Researcher: The target is a symmetrical bis(5'-nucleosyl)-tetraphosphatase from Bacillota, with this sequence: MNLETLKSQVKQQLPSKRYNHTLGVVATSEQLAKRYNASVESAQIAALLHDIAKYLPNDLLKEKLESAKETDYLNYSPLVWHAPVGAIVAKETYQIKDSDILNAIKYHTTGKAAMTTLEKIVFLADYIEPNRTQPGVEEIRELATKDLDVAVAQTLANTVAYLSSKGKGDIHPDTLAAYEYYRQYL

The starting design is an 87-residue minibinder: MDEYSKEDREDEDEFRQKRIKKHAEDYEKYKKRYERILAVFERKYPYMSEEKRAEARDLFYQFKIAQYLVMFAPAEKFLNQAEEVLA

Backbone model:
């Protein structure tokens, strides 16, 4: 499937503001893939599909997580359910076979300990793409030009600090494990 | 950070409502066939292995997702596969 066909299909599945974000993630992932010697095509595909399940009804997300035996996600905010379901949809509906692409989609929200280069790229691009304006993002954009692992580590530190400040004890264990792994770079 | 926070709720709510309506309209195309396949599944259920039961249920969920995404060829494929599991 060519990239323009995939863009057209994804555009129909997202509200316009989310699709603009998605295009930002695609462009940022492409730039990072070139800089860090990852597959540009894989980065573009993973980025384009990363939110594909975001607007599925919660009951379908839940049922698919149960069918796939990924029920641990159900103990956490529904806001993290779309990533693992998105990987399943990419595989089953969009015929993506590459496990590195699928895992980049699966872990794009939470991160993971010892991510591959592609996984780090999509995780980071989601956080720093040009439409993002959250506090601290410009510092991370600068780090991304210098060291992928340092940029990922700072992103995880900011994410954990943000989630902790909201008074929720529901930080996904993958995010905590990612932070523990990547903090060595700070 | 957007995965753990909410933005543009009004735009997202409007999009979700339009998708729900579109899904209901498109579902009518498959309704009779899907309901027939479900009836076969319910009738054969006591005689199926657990492996076959799980396979059929997953194909039904794959159909529902493909149909919701307006992916007609995958939706048709999943219904065909469900019929094969139930044959």
């Amino acid at each position: 499937m060519n990239l323009e066909t995939l863009k057209s299909q994804v555009k129909q599945q997202l509200p316009s503001k989310r699709y603009n974000h998605t295009l930002g993630v695609v462009a940022t992932s492409e730039q990072l893939a070139k800089r860090y010697n990852a597959s540009v095509e894989s980065a573009q595909i993973a980025a384009l599909l990363h939110d594909i399940a975001k607007y599925l009804p919660n009951d379908l997300l839940k049922e698919k997580l149960e069918s796939a035996k990924e029920t641990d996600y159900l103990n956490y905010s529904p806001l993290v359910w779309h990533a693992p379901v998105g990987a399943i949809v990419a595989k089953e509906t969009y015929q993506i076979k590459d496990s590195d692409i699928l895992n980049a989609i699966k872990y794009h929200t939470t991160g993971k300990a010892a991510m591959t280069t592609l996984e780090k790229i999509v995780f980071l691009a989601d956080y720093i793409e040009p439409n993002r304006t959250q506090p601290g993002v410009e510092e991370i954009r600068e780090l991304a030009t210098k060291d992928l692992d340092v940029a990922v580590a700072q992103t995880l530190a900011n994410t954990v600090a943000y989630l902790s400040s909201k008074g929720k004890g529901d930080i996904h264990p993958d995010t905590l494990a990612a932070y523990e792994y990547y903090r060595q770079y700070l | 950070m957007d995965e753990y926070s909410k933005e543009d709720r009004e735009d997202e709510d409007e999009f979700r409502q339009k998708r729900i309506k579109k899904h209901a309209e498109d579902y009518e195309k498959y309704k009779k066939r899907y309901e027939r396949i479900l009836a076969v599944f319910e009738r054969k259920y006591p005689y199926m292995s657990e492996e076959k039961r799980a396979e059929a249920r997953d194909l039904f969920y794959q159909f529902k997702i493909a149909q919701y995404l307006v992916m007609f060829a995958p939706a048709e494929k999943f219904l065909n596969q469900a019929e094969e599991v139930l044959a």

How does it sit?

Modeller: Every structure and outcome here comes from prediction, with no binding measured. The binder's opening loop reaches target Tyr127 and Tyr162. Its first helix lies against target Gln13, Leu14, Pro15 and Tyr55. Its second covers target Leu56, Pro57, Leu60 and Val89, with polar contacts to target Lys64 and Ser67.

Researcher: What does the first trial, p.Leu69Met, do?

Modeller: It is predicted to strengthen binding greatly. In the binder's second helix, Leu69 touches target Gln13 and Leu56 and makes a backbone hydrogen bond to Gln13. Methionine keeps all this and also reaches target Ile52, Val89 and Tyr94. Its longer, flexible side chain probably fills this hydrophobic pocket more completely. This design becomes the incumbent, on which further swaps are made.

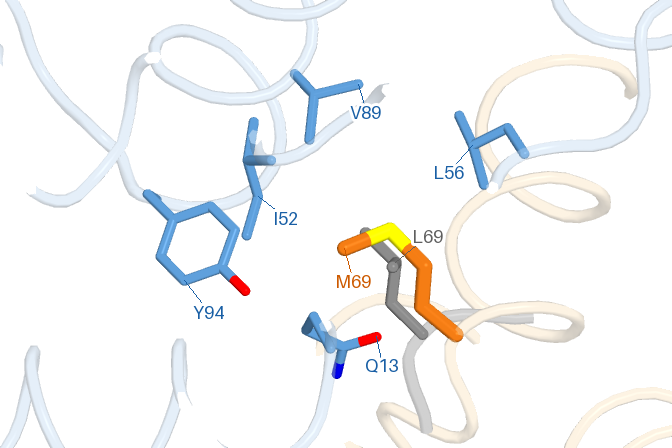
p.Leu69Met among target Gln13, Ile52, Leu56, Val89 and Tyr94, with the old side chain gray, the new one orange and target residues blue. Each close-up shows one of several predicted models, with close polar atoms joined by dashes; the discussion ignores those that don't recur across predictions.

Researcher: What about p.Met1Gly?

Modeller: Predicted affinity is about the same. At the binder's tip, Met1 rests on target Leu163, whereas glycine makes a backbone-to-backbone hydrogen bond with target Thr109. The exchange offers no clear gain, so the incumbent stays.

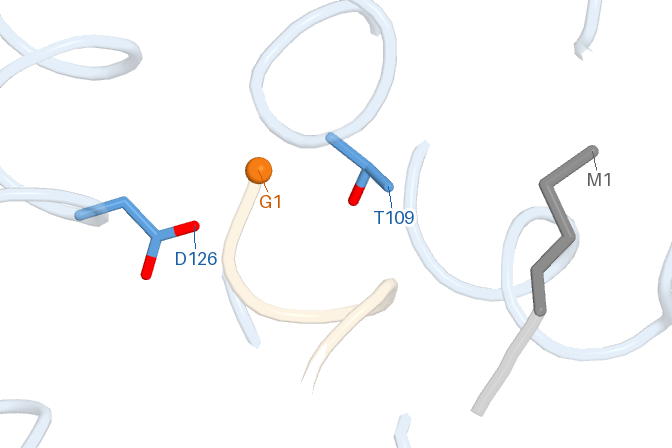
p.Met1Gly near target Thr109 and Asp126, with the old binder laid onto the new pose.

Researcher: And p.Ser5Thr + p.Phe15Trp + p.Tyr68Ile?

Modeller: That is a far poorer predicted binder, with no reliable placement on the target. In the incumbent, loop residue Ser5 has no lasting contact, first-helix Phe15 lies against target Gln13, Leu14, Pro15 and Tyr55, and second-helix Tyr68 covers target Leu56, Pro57 and Leu60. Tryptophan may be too bulky, or isoleucine too short, but their effects cannot be separated.

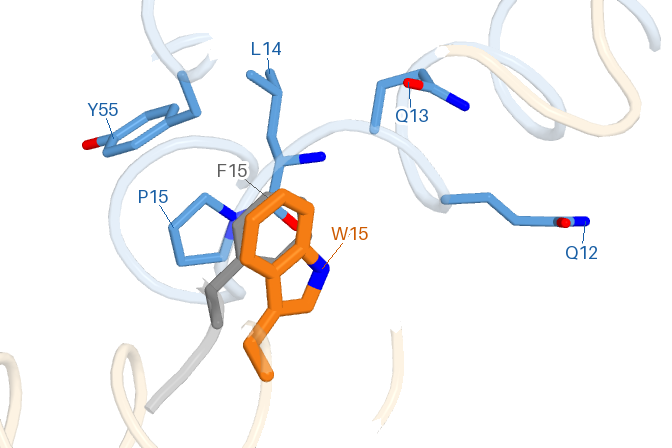
p.Phe15Trp with target Gln13, Leu14, Pro15 and Tyr55.

Researcher: How does p.Glu7Asp + p.Asp58Trp + p.Tyr68Met fare?

Modeller: It is predicted to destabilize the complex severely, and the binder's position becomes uncertain. Its loop residue Glu7 has no persistent contact to lose. Second-helix Asp58, however, forms a salt bridge with target Lys64 and a hydrogen bond with target Ser67, and tryptophan lacks the carboxylate for these. The binder's Tyr68 ring goes too, so either loss could be responsible.

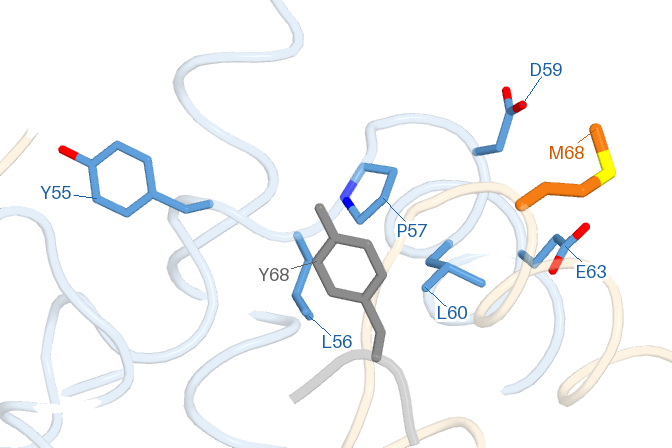
p.Tyr68Met near target Leu56, Pro57 and Leu60, with the variant laid onto the earlier design's pose.

Researcher: What happens with p.Glu3Gln + p.Phe15Met + p.Met69Gly?

Modeller: Predicted affinity is much lower, and no trustworthy binding arrangement emerges. The swaps neutralize the binder's Glu3, which touches target Tyr162, and remove both its Phe15 ring and its pocket-filling Met69 side chain. Glycine also tends to loosen helices. Lost hydrophobic packing is a plausible cause, though no single swap can be blamed.

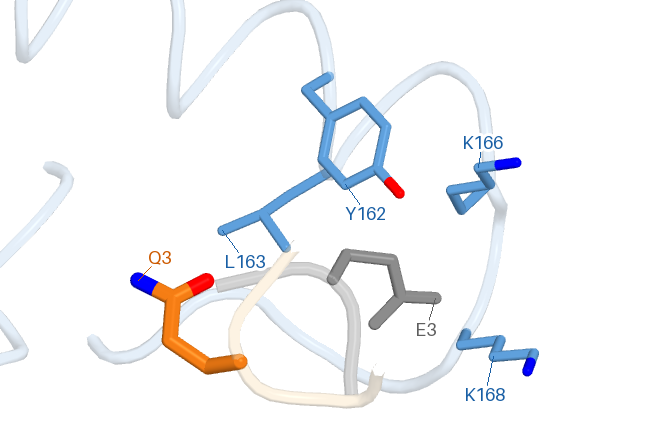
p.Glu3Gln near target Tyr162 and Leu163, with the variant laid onto the earlier design's pose.

Researcher: What comes of p.Glu12Tyr + p.Tyr61Ile + p.Lys64Arg?

Modeller: The combination is predicted to be advantageous and becomes the incumbent. In the binder's first helix, Tyr12 still lies against target Tyr55 but gives up glutamate's hydrogen bond. In the second, Ile61 touches target Glu63 and Lys64, where tyrosine touches Glu63 and Ser67. Binder Arg64 keeps lysine's contact with target Leu60 and its salt bridge to Glu63. Binder Glu7 also gains a hydrogen bond to Tyr55. A snugger fit may explain the gain, but the credit belongs to the set.

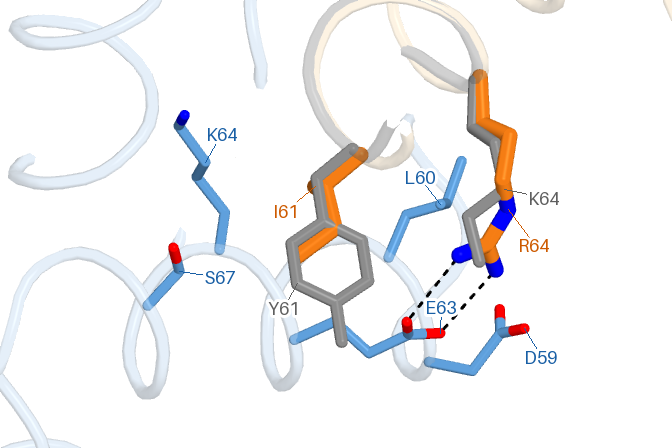
p.Tyr61Ile + p.Lys64Arg beside target Leu60, Glu63, Lys64 and Ser67.

Researcher: What does p.Phe15Met do alone?

Modeller: It is predicted to weaken binding sharply. Methionine touches the same target residues as phenylalanine, Gln13, Leu14, Pro15 and Tyr55, while a few contacts shift nearby, so the contacts alone do not explain the drop. I infer that a flat, rigid ring fits this surface better than a flexible chain. The incumbent keeps Phe15.

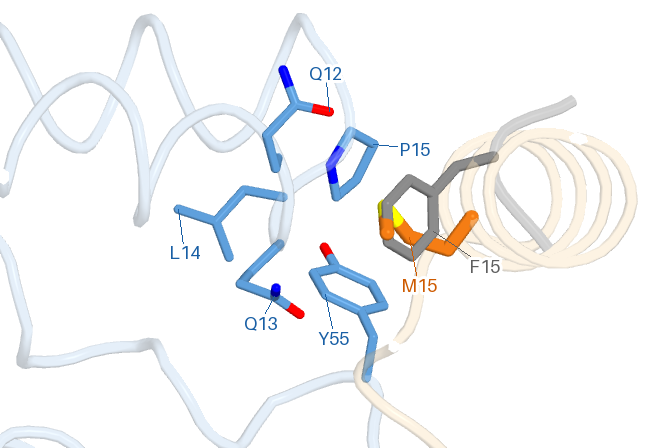
p.Phe15Met against target Gln13, Leu14, Pro15 and Tyr55.

Researcher: And p.Met1Gly on this incumbent?

Modeller: It is predicted to be tolerated, without a gain worth keeping. Binder Met1 here rests on target Thr109 and Thr159, while glycine only grazes target Tyr162. Methionine's partners vary between designs, which suggests a loosely held tip.

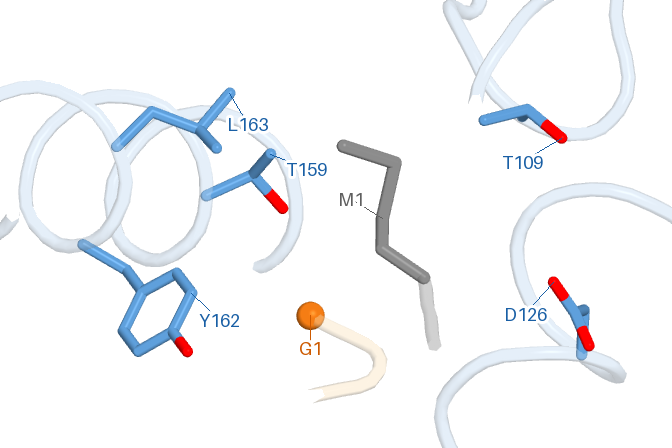
p.Met1Gly near target Thr109, Thr159 and Tyr162.

Researcher: Suppose it becomes p.Met1Gly + p.Tyr4Val + p.Gln62Arg?

Modeller: Predicted affinity hardly moves. Besides the loss at the tip, the binder's loop gives up Tyr4's contacts with target Tyr127, Gln134 and Tyr162, and Glu7's with target Arg18 and Tyr55. Second-helix Arg62 adds a salt bridge to target Glu92 but sits near the positive target Lys64. These changes may cancel, or each may matter little. The incumbent stands.

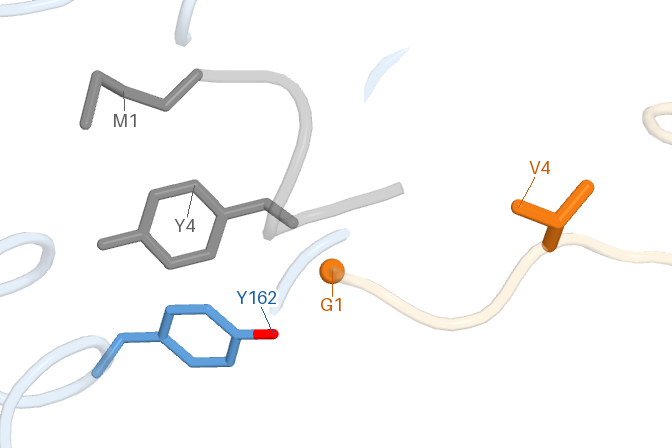
p.Met1Gly + p.Tyr4Val near target Tyr162, with the old binder laid onto the new pose.

Researcher: How about p.Met1Gly + p.Tyr4Val + p.Glu7Ser?

Modeller: This is neither a better nor a poorer predicted binder, and it is not kept. Binder Gly1 and Val4 hold no lasting contact. Ser7 trades glutamate's salt bridge to target Arg18 and hydrogen bond to Tyr55 for a hydrogen bond to target Lys17. So much change with so little effect suggests that the loop contributes little.

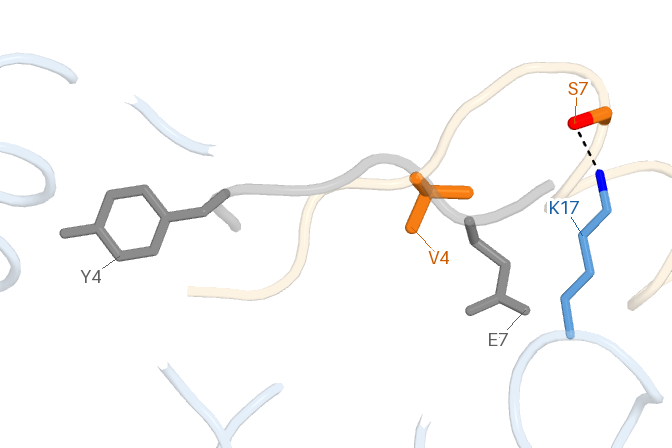
p.Tyr4Val + p.Glu7Ser near target Lys17, with the old binder laid onto the new pose.

Researcher: What of p.Tyr4His + p.Asp11Ala + p.Asp58Glu?

Modeller: That set is predicted to be damaging. Binder His4 loses tyrosine's contacts, while Glu58 preserves aspartate's links to target Lys64 and Ser67. In the binder's first helix, Asp11 lies against target Pro15 and accepts hydrogen bonds from the backbone of Ser16 and Lys17, and alanine keeps none of this. That loss is my main suspect, although the swap is not isolated.

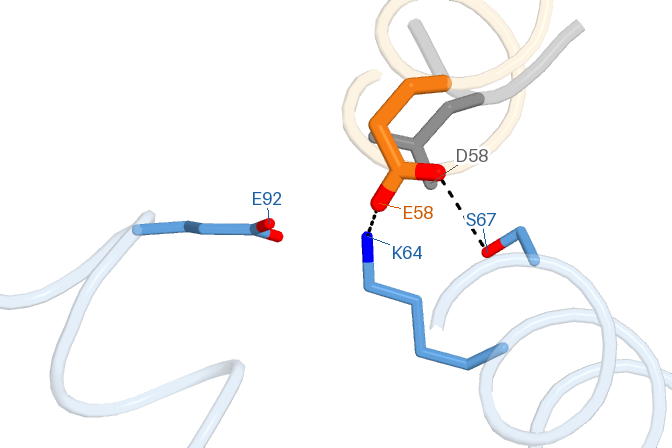
p.Asp58Glu with target Lys64, Ser67 and Glu92.

Researcher: Does p.Lys77Arg change anything?

Modeller: Predicted affinity is essentially unchanged. In the binder's third helix, Lys77 just brushes target Glu92 and Gln95. Arginine lies against Gln95 and hydrogen-bonds to the backbone of target Glu92 and Thr93. Such bonds at the interface's edge may do little more than replace bonds to water. Lysine stays.

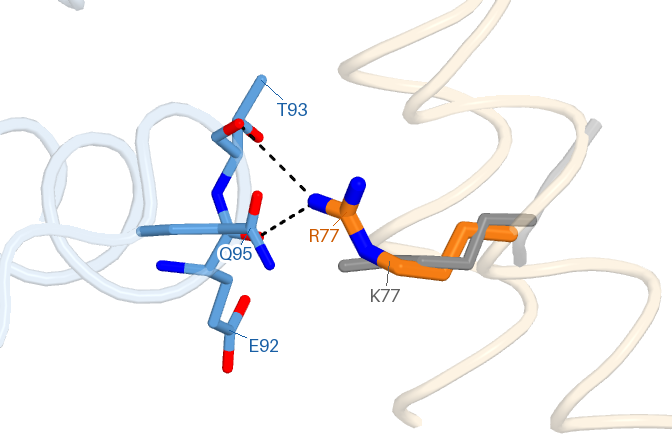
p.Lys77Arg beside target Glu92, Thr93 and Gln95.

Researcher: And p.Tyr4Asn + p.Tyr12Lys + p.Phe78Val?

Modeller: They are predicted to be tolerated together, leaving the incumbent in place. Binder Asn4 only skims target Lys54, Tyr55 and Leu79, and third-helix Val78 loses phenylalanine's contact with target Glu92. Binder Lys12 still touches target Tyr55, adding contact with Pro15 and hydrogen bonds to Gln13. Position 12 apparently need not be aromatic, at least in this combination.

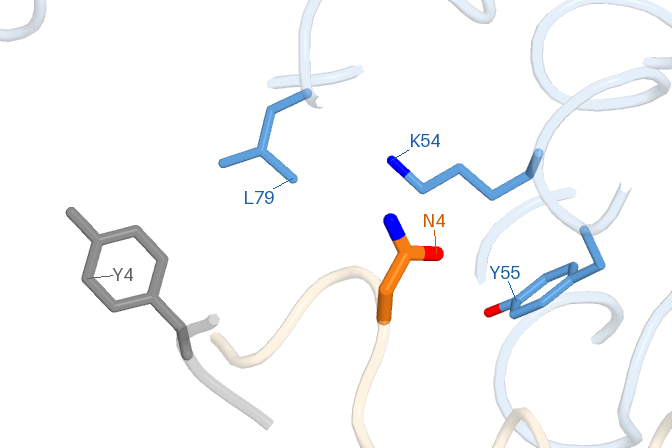
p.Tyr4Asn near target Lys54, Tyr55 and Leu79, with the old binder laid onto the new pose.

Researcher: What does p.Gln62Arg do by itself?

Modeller: It is predicted neither to stabilize nor to destabilize the complex, and is not adopted. Like glutamine, the binder's arginine lies against target Glu92, now with a salt bridge. Repulsion from nearby target Lys64 may offset that attraction.

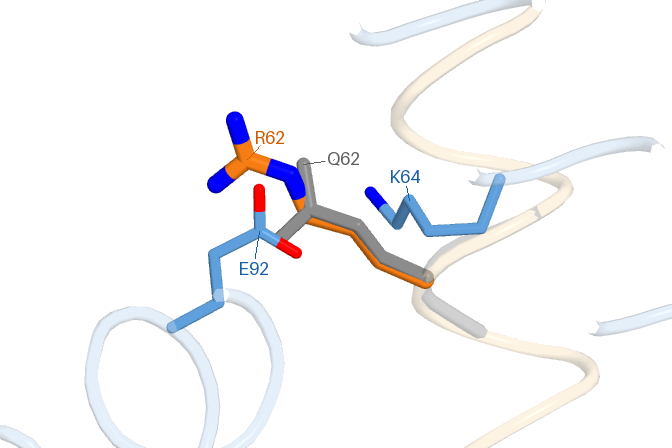
p.Gln62Arg with target Lys64 and Glu92.

Researcher: And p.Tyr4Val by itself?

Modeller: Predicted affinity stays level, so the incumbent remains. Valine loses the ring's contacts with target Tyr127, Gln134 and Tyr162, and binder Glu7 moves from target Arg18 and Tyr55 to a salt bridge with Lys17. The ring appears dispensable, perhaps because the loop can rearrange.

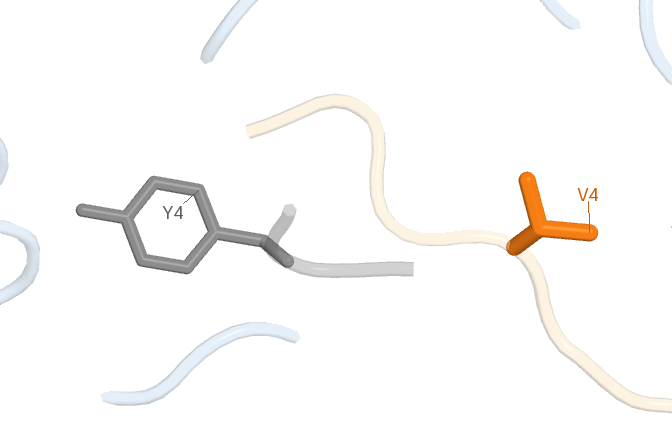
p.Tyr4Val, with the old binder laid onto the new pose and no target residue near enough to draw.

Researcher: What about p.Met1Gln + p.Tyr4Ala + p.Asp8Arg?

Modeller: The trio is predicted to be tolerated, with no advantage. Binder Gln1 and Ala4 make no lasting contact, and Arg8 still touches target Lys17 but loses aspartate's salt bridge. Binder Asp2 and Glu7 release target Arg18, with Glu7 pairing with Lys17 instead. Even a charge reversal seems to be absorbed in this loop.

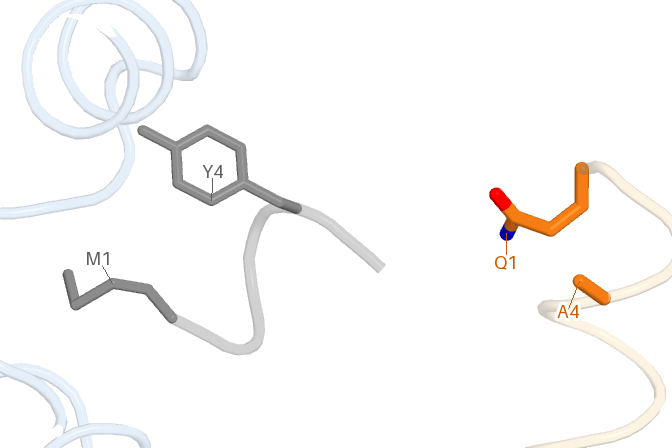
p.Tyr4Ala + p.Met1Gln, with the old binder laid onto the new pose and no target residue near enough to draw.

Researcher: Which design is best overall?

Modeller: The incumbent carrying p.Glu12Tyr + p.Tyr61Ile + p.Lys64Arg + p.Leu69Met. It is a far better predicted binder than the start, with a confidently modelled interface.

Its sequence is: MDEYSKEDREDYDEFRQKRIKKHAEDYEKYKKRYERILAVFERKYPYMSEEKRAEARDLFIQFRIAQYMVMFAPAEKFLNQAEEVLA

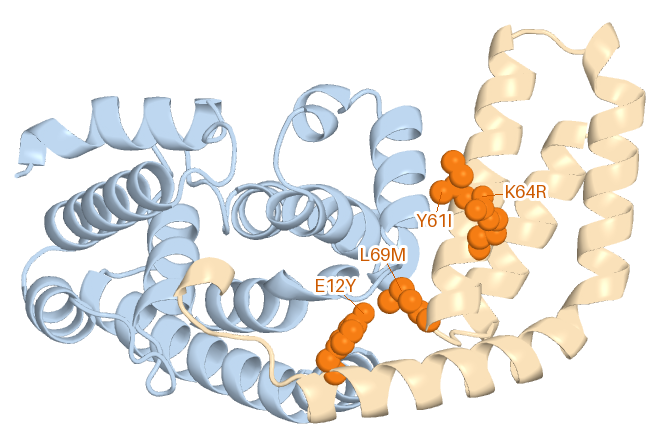
The final complex, with the target pale blue, the binder pale orange and side chains that differ from the start as orange spheres.

Researcher: So what does this target want from a binder?

Modeller: Most clearly, the predictions favor methionine at binder position 69, reaching target Ile52, Leu56, Val89 and Tyr94, and phenylalanine at 15, against target Pro15 and Tyr55. They favor Tyr12, Ile61 and Arg64 as a group. On evidence from combined swaps only, they also support keeping binder Tyr68 over target Leu56, Pro57 and Leu60, Asp11 at the backbone of target Ser16 and Lys17, and Asp58 facing target Lys64.

They argue against replacing the Phe15 ring with a flexible chain, or changing several of these central residues at once. The binder's opening loop accepts varied side chains, and extra polar contacts around target Glu92 bring no predicted gain.